# Mutations in an antibody Fv directed at a bacterial PilZ domain protein

The target is a bacterial protein containing a PilZ domain: MIDRTAVGFINTRRANRIDWDRPVSIVSPVLVSGHSINVSATGILVSLPRDPFLQVGTRVALAIPHMDGHATLTVRGNVVRVEHSPDDVLVAINLA

The starting Fv, with each chain numbered sequentially, is: VH: QVQLQQSGPELVRPGASVKMSCKASGYTDNNYLMHWVKQRPGQALEWIGMIAVALGVPTLNQKFRGKATLNVDKSSNTAYMQLSSLTSEDSAVYYCARQTRPDTYWGQGTTLTVSS VL: DIQMTQSPASLSASVGETVTITCRASENVLTLTTWYQQKQGKSPQLLVYNADNLAEGVPSRFSGSGSGTQFSLKINSLQPEDFGGYFCQHLLEEPYTFGGGTKLEVK

The predicted pose of the binder on its target:
């Protein structure tokens, strides 16, 4: 069983996505903070409050702060989709 | 208007360490990346690394691991770079640059001279 | 590391001429390049971002172009204030390396 509250576990089979709402910041190549929406075996979808000006294919680093605010988990991936809406910008990232 | 004020010139001996600063003023948030760049006289720019100011999360060029350490004081909006085990190869102008897409603003540079 | 090979290393030109400076990336960097101007003794200033977008306040005689691995900065009708250094940089992934630079000199 995969703990849905634990960082780093991805279940591709709960209809192959897991809702996962965590603070997330892009910290390379731009600093934009938002939150995750869901994760899968190979990717993460994040919601950002402003346009990060990221091209599909850009390599990014994501920081996920610990709940205590002193440590971060850093993961890297590539942008695979950017979707603009009136309220936010959704960025789909393929994790390496 | 954004301003970056870097600390003054440094003259140091080989083997010492130096800590230089870059203070950002003219805005109220810390949601930006502060880059550090080295330029030896007559030479190209060399990317040292950057720090996500709001989070204190640094990213270093592997070439500068063990040489450069990046930190930030969020309350004063000041970024710091420490260079250790100085040699004559470290003599250069060091720039900070604030990245806000699409713009990048540069500080005036800090001249470091490493001399016996 | 992705390398940016900039040419020419130096270039002499007269006021009123048109010049082109090129940058080649060792890998596909999409359109993720910037161009900077650095006048003698001064810090760099942004000219072009994302390959072909002029930064605020940059005169229209400057233009950038390219994608993938080939990029150019063109300066039409050179003015006296255009002489100095020019650098490209990629922003695909760390380290964000710079080109070797071009010195644009009068004459």

All structures and binding outcomes described here are computed predictions rather than measurements.

## Round 1: heavy-chain N31D / light-chain T31S

The pair of heavy-chain N31D in CDR-H1 and light-chain T31S in CDR-L1 ranks worse than the starting design, which remains the current lead. The aspartate gains a salt bridge with target R50, which the asparagine only grazed. The serine, however, keeps only its backbone hydrogen bond to target Q55, and light-chain N50 also loses its bond to that residue. The losses around Q55 may outweigh the new charge pair.

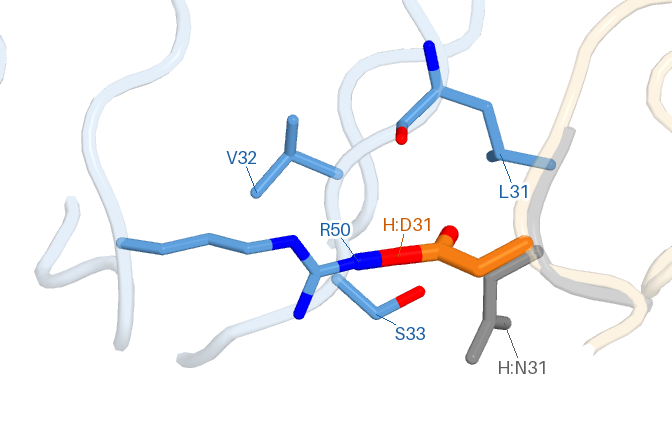
Heavy-chain N31D beside target L31, V32, S33 and R50, with the old side chain gray, the new one orange and target residues blue. The close-ups each come from a single predicted structure, whose polar contacts are dashed; some don't hold up in repeat predictions, and the text doesn't count them.

## Round 2: heavy-chain A54E / light-chain E93G

Heavy-chain A54E in CDR-H2, together with light-chain E93G in CDR-L3, is predicted to strengthen binding, and both are carried forward. Heavy-chain position 54 only brushes target L31, before and after. The glycine gives up the packing and salt bridge that light-chain E93 made with target R59, but light-chain E27 in CDR-L1 now pairs with that arginine. This may be the better pairing, although neither mutation is tested alone.

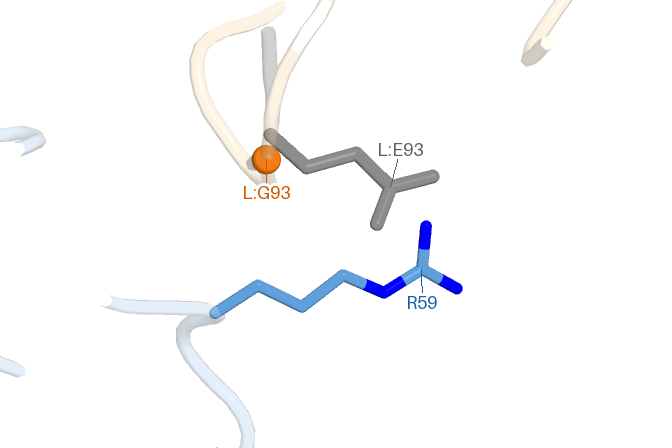
Light-chain E93G beside target R59.

## Round 3: light-chain T33L

With light-chain T33L in CDR-L1, the design ranks about level with the current lead, and the mutation is not kept. Neither threonine nor leucine makes lasting contact with the target here. Elsewhere, heavy-chain L55 loses its packing against target L31, at no evident cost.

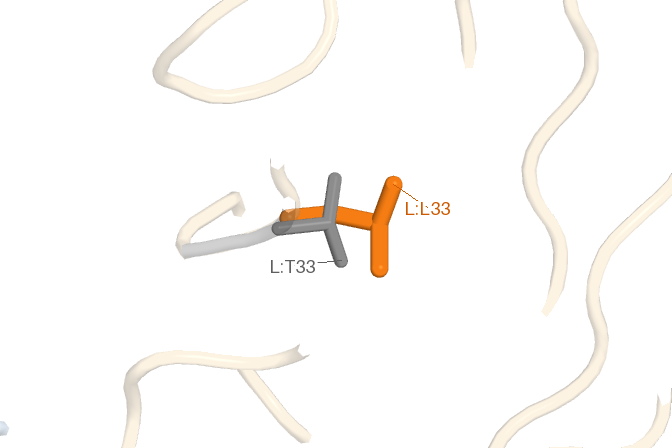
Light-chain T33L, with no target residue near enough to be drawn.

## Round 4: light-chain Y96F

Light-chain Y96F in CDR-L3 leaves predicted binding essentially unchanged, so the current lead stands. Removing the hydroxyl removes a hydrogen bond to target S28, while the ring still rests against target P29. Heavy-chain L33 and L55 also lose their packing with target P29 and L31, respectively. The hydroxyl appears dispensable.

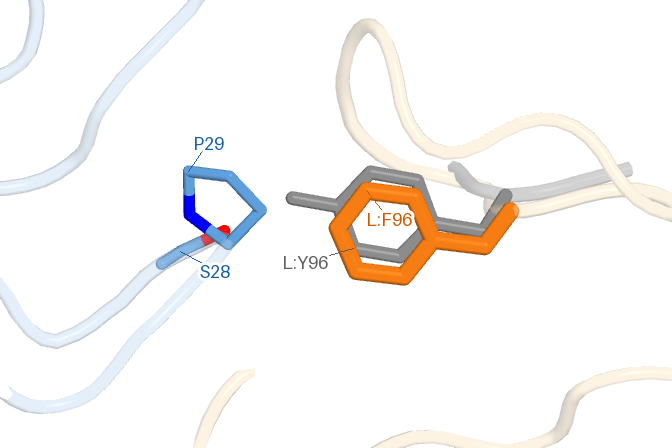
Light-chain Y96F with target S28 and P29.

## Round 5: heavy-chain Y32R/L33Q

The CDR-H1 variant heavy-chain Y32R/L33Q is expected to be a weaker binder than the current lead and is dropped. Position 32 stays in marginal contact with target L31. At position 33, leucine lay against target P29, V30 and L31; glutamine keeps the V30 and L31 contacts and hydrogen-bonds to the backbone of target V27 and P29. Those bonds may not repay the cost of burying a polar amide in a nonpolar patch, though the arginine could also contribute.

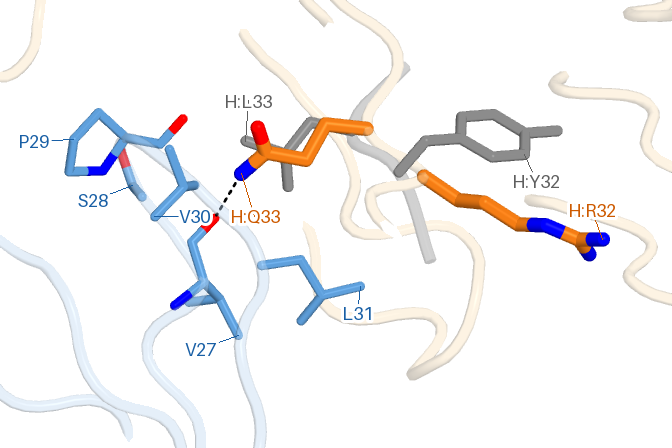
Heavy-chain Y32R/L33Q alongside target V27, S28, P29, V30 and L31.

## Round 6: light-chain N50Q/G93D

Light-chain N50Q/G93D, spanning CDR-L2 and CDR-L3, ranks far worse than the current lead. The longer amide at position 50 bonds to the backbone of target F53 in place of target Q55. The aspartate presses against target R59 without forming a salt bridge, and the bridge from light-chain E27 disappears, as does the packing of heavy-chain L55 with target L31. Disturbing the polar contacts at both Q55 and R59 plausibly explains the large drop.

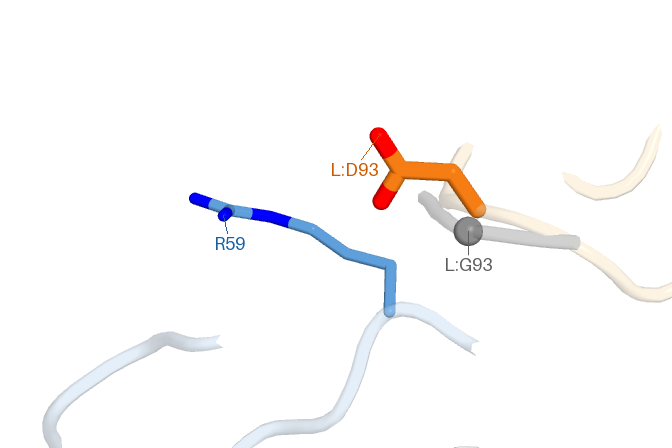
Light-chain G93D next to target R59.

## Round 7: heavy-chain P102G / light-chain Y96F

Combining heavy-chain P102G in CDR-H3 with light-chain Y96F gives a design that is predicted to bind better and becomes the current lead. The phenylalanine again keeps its contact with target P29 and lacks the bond to target S28. Because Y96F alone is neutral, the gain seems to depend on P102G, by itself or in combination. Contacts do not explain it, since neither proline nor glycine steadily touches the target. Glycine might let the loop settle more favorably.

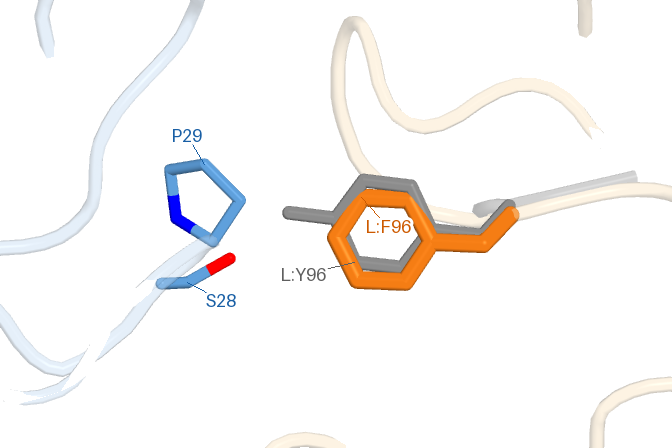
Light-chain Y96F beside target S28 and P29.

## Round 8: light-chain L92W/E94N

The CDR-L3 variant light-chain L92W/E94N is far less likely to bind, by the model, than the current lead. L92 lay against target R59 and shared a backbone-to-backbone hydrogen bond with it, while E94 bonded to target S28 and formed a salt bridge with target R76. The variant cannot be placed reliably, so its contacts are unknown. Asparagine lacks the charge for that bridge, and tryptophan may be too bulky.

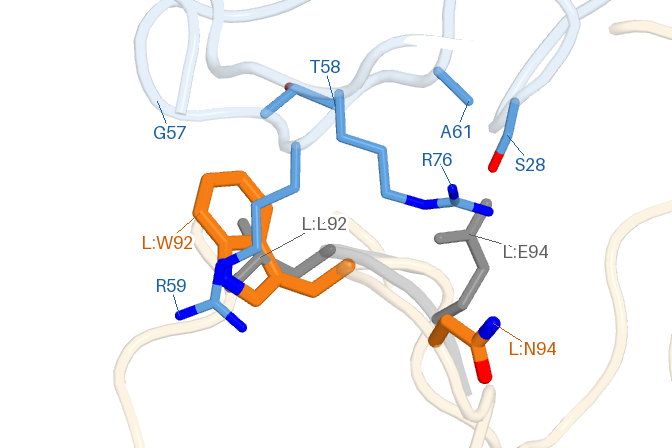
Light-chain L92W/E94N laid onto the earlier design's pose, with target S28, G57, T58, R59, A61 and R76.

## Round 9: heavy-chain L33W/V57H

Heavy-chain L33W/V57H, in CDR-H1 and CDR-H2, is predicted to weaken binding greatly and is discarded. In the current lead, L33 fits against target V30 and L31, while V57 skims target V27, A63, T72 and T74. No dependable arrangement emerges for the variant. An indole may overfill the space that suits leucine, but the histidine cannot be excluded as a cause.

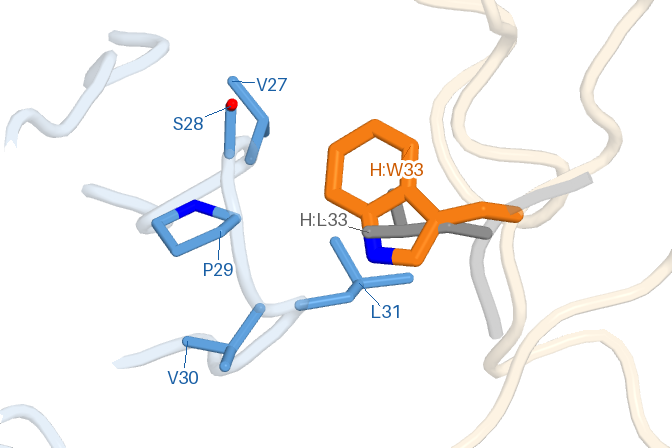
Heavy-chain L33W with target V27, S28, P29, V30 and L31.

## Round 10: heavy-chain E54W/R101F

With heavy-chain E54W/R101F, in CDR-H2 and CDR-H3, the design ranks far worse, and the current lead is retained. E54 had only glancing contact with target L31, whereas R101 leaned against target F53. Phenylalanine might seem a natural partner for F53, yet the modelled complex is too uncertain to show any such pairing. Exchanging charged residues for aromatic ones may disrupt the fit of either loop.

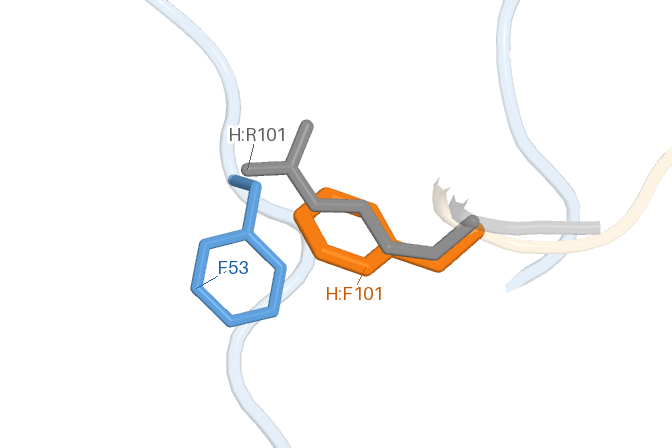
Heavy-chain R101F laid onto the earlier design's pose, near target F53.

## Round 11: heavy-chain L55V / light-chain L32F

Heavy-chain L55V in CDR-H2 with light-chain L32F in CDR-L1 is predicted to bind far worse than the current lead. The valine remains peripheral, near target S25 and V27, but now grazes target S33 instead of L31 and A63. The phenylalanine meets target Q55 and T58 as leucine did, yet light-chain N50 loses its hydrogen bond to Q55. The larger ring may disturb that bond, although these modest changes do not fully explain so large a decline.

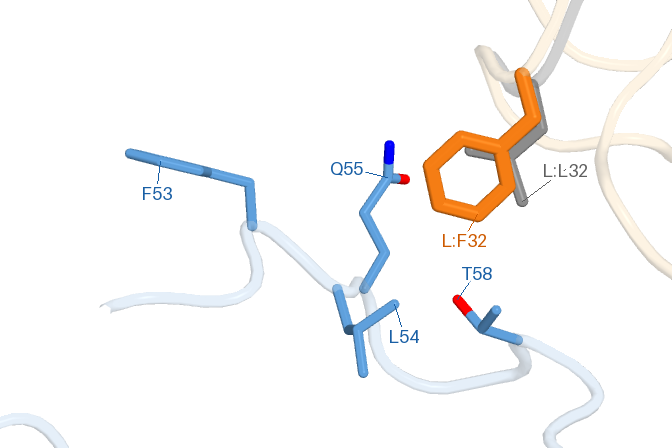
Light-chain L32F among target F53, L54, Q55 and T58.

## Round 12: heavy-chain L55K/T59P

A much weaker binder is expected from heavy-chain L55K/T59P in CDR-H2, and neither mutation is kept. The Fv sits differently on the target. Of leucine's light contacts, lysine retains only target L31, and the proline lies against target V30, whereas threonine was just within reach of target R76. Proline's constrained backbone, or a new charge beside a nonpolar surface, could disfavor the earlier orientation.

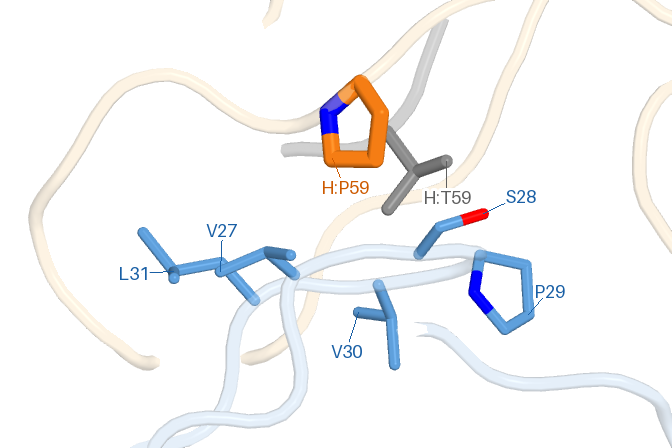
Heavy-chain T59P with target V27, S28, P29, V30 and L31, the old binder laid onto the new pose.

## Round 13: light-chain L92Q

Light-chain L92Q in CDR-L3 ranks better, and the variant becomes the current lead. Like leucine, glutamine lies against target R59 and bonds to its backbone, but it adds a hydrogen bond to the backbone of target G57 and packing with target T58. As the only mutation, it earns the credit. A slender side chain ending in an amide probably suits the exposed backbone groups of this strand.

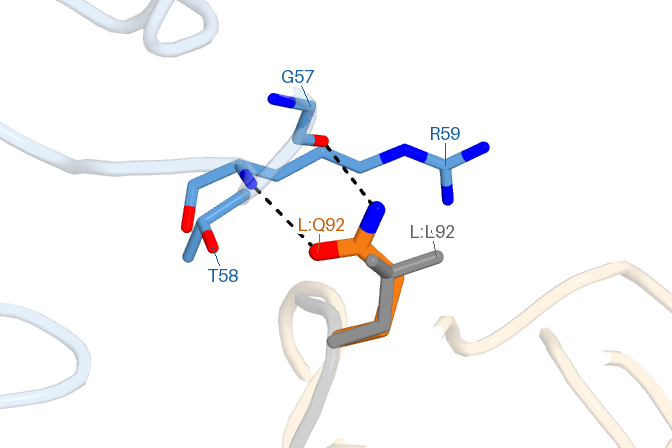
Light-chain L92Q alongside target G57, T58 and R59.

## Round 14: light-chain E27L/E94Q

By the model, light-chain E27L/E94Q, in CDR-L1 and CDR-L3, makes binding far less likely, so the current lead is unchanged. The mutations remove the charges that paired E27 with target R59 and E94 with target R76, and the variant finds no reliable placement. Glutamine could in principle preserve the hydrogen bond to target S28, which suggests that charge matters at one or both positions.

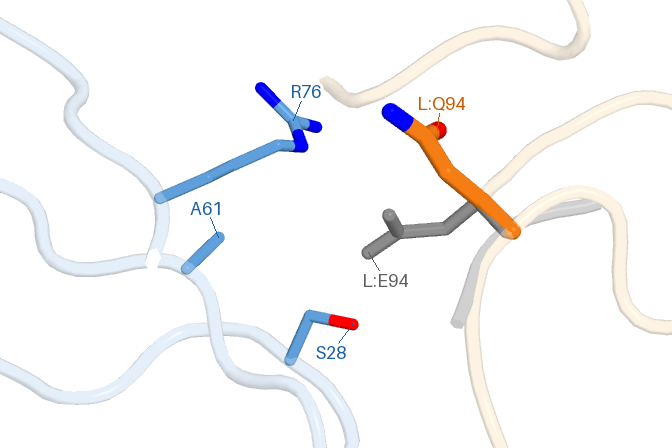
Light-chain E94Q laid onto the earlier design's pose, with target S28, A61 and R76.

## Round 15: heavy-chain N31Y / light-chain L91M

Heavy-chain N31Y in CDR-H1 plus light-chain L91M in CDR-L3 ranks about the same as the current lead and is not adopted. Tyrosine trades the asparagine's packing against target R50 for faint contact with target L31 and S33. Methionine, like leucine, only brushes target P29. The R50 contact thus seems to contribute little.

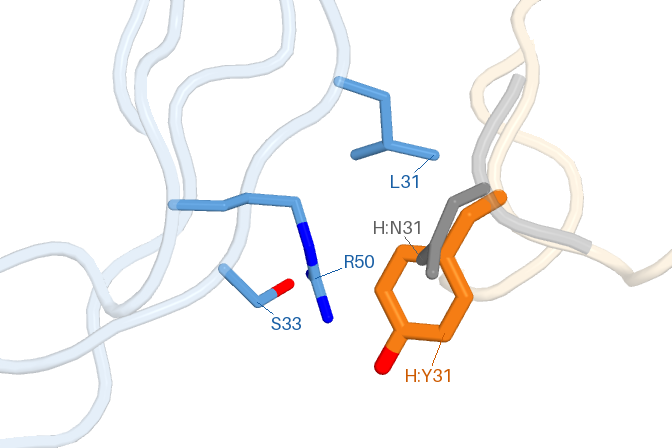
Heavy-chain N31Y near target L31, S33 and R50.

## The final design: heavy-chain A54E/P102G and light-chain L92Q/E93G/Y96F

The best design overall comes from round 13. It ranks far better than the start, and its interface is predicted with confidence.

Its sequence is: VH: QVQLQQSGPELVRPGASVKMSCKASGYTDNNYLMHWVKQRPGQALEWIGMIAVELGVPTLNQKFRGKATLNVDKSSNTAYMQLSSLTSEDSAVYYCARQTRGDTYWGQGTTLTVSS VL: DIQMTQSPASLSASVGETVTITCRASENVLTLTTWYQQKQGKSPQLLVYNADNLAEGVPSRFSGSGSGTQFSLKINSLQPEDFGGYFCQHLQGEPFTFGGGTKLEVK

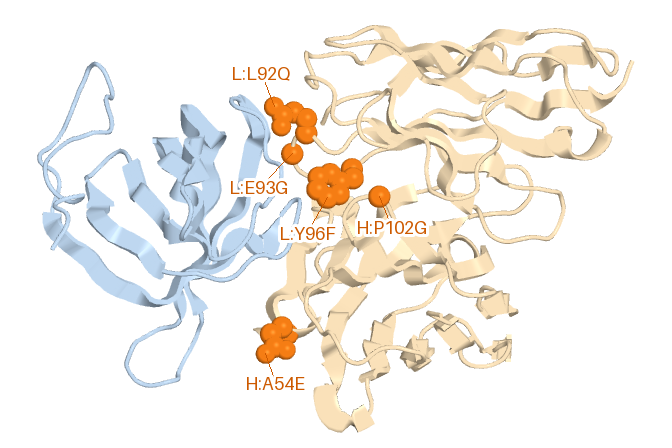
The whole final complex, with the target pale blue, the binder pale orange and side chains that differ from the start as orange spheres.

## What the target wants from a binder

Along target V27 to L31, the predictions favor a largely nonpolar surface, supplied by heavy-chain L33, M50, A52 and L55 and an aromatic ring at light-chain position 96. Heavy-chain Q99 adds a hydrogen bond to the backbone of target P29, and heavy-chain R101 rests against target F53.

On the polar side, they favor glutamates at light-chain positions 27 and 94 for target R59 and R76, and glutamine at light-chain position 92 for the backbone of target G57 and R59. Target Q55 takes hydrogen bonds from light-chain T31 and N50, with light-chain L30 and L32 packed nearby; every variant seen to lose the bond from N50 to Q55 ranks worse. Glycines at light-chain position 93 and heavy-chain position 102 accompany gains, though neither is tested alone.

The predictions disfavor variants that neutralize those glutamates, replace heavy-chain L33 with a polar or bulky residue, or carry heavy-chain L55K/T59P. They also disfavor those with large aromatics at heavy-chain positions 54 and 101 or light-chain positions 32 and 92. These cautions all come from paired mutations, so the share of each position remains uncertain.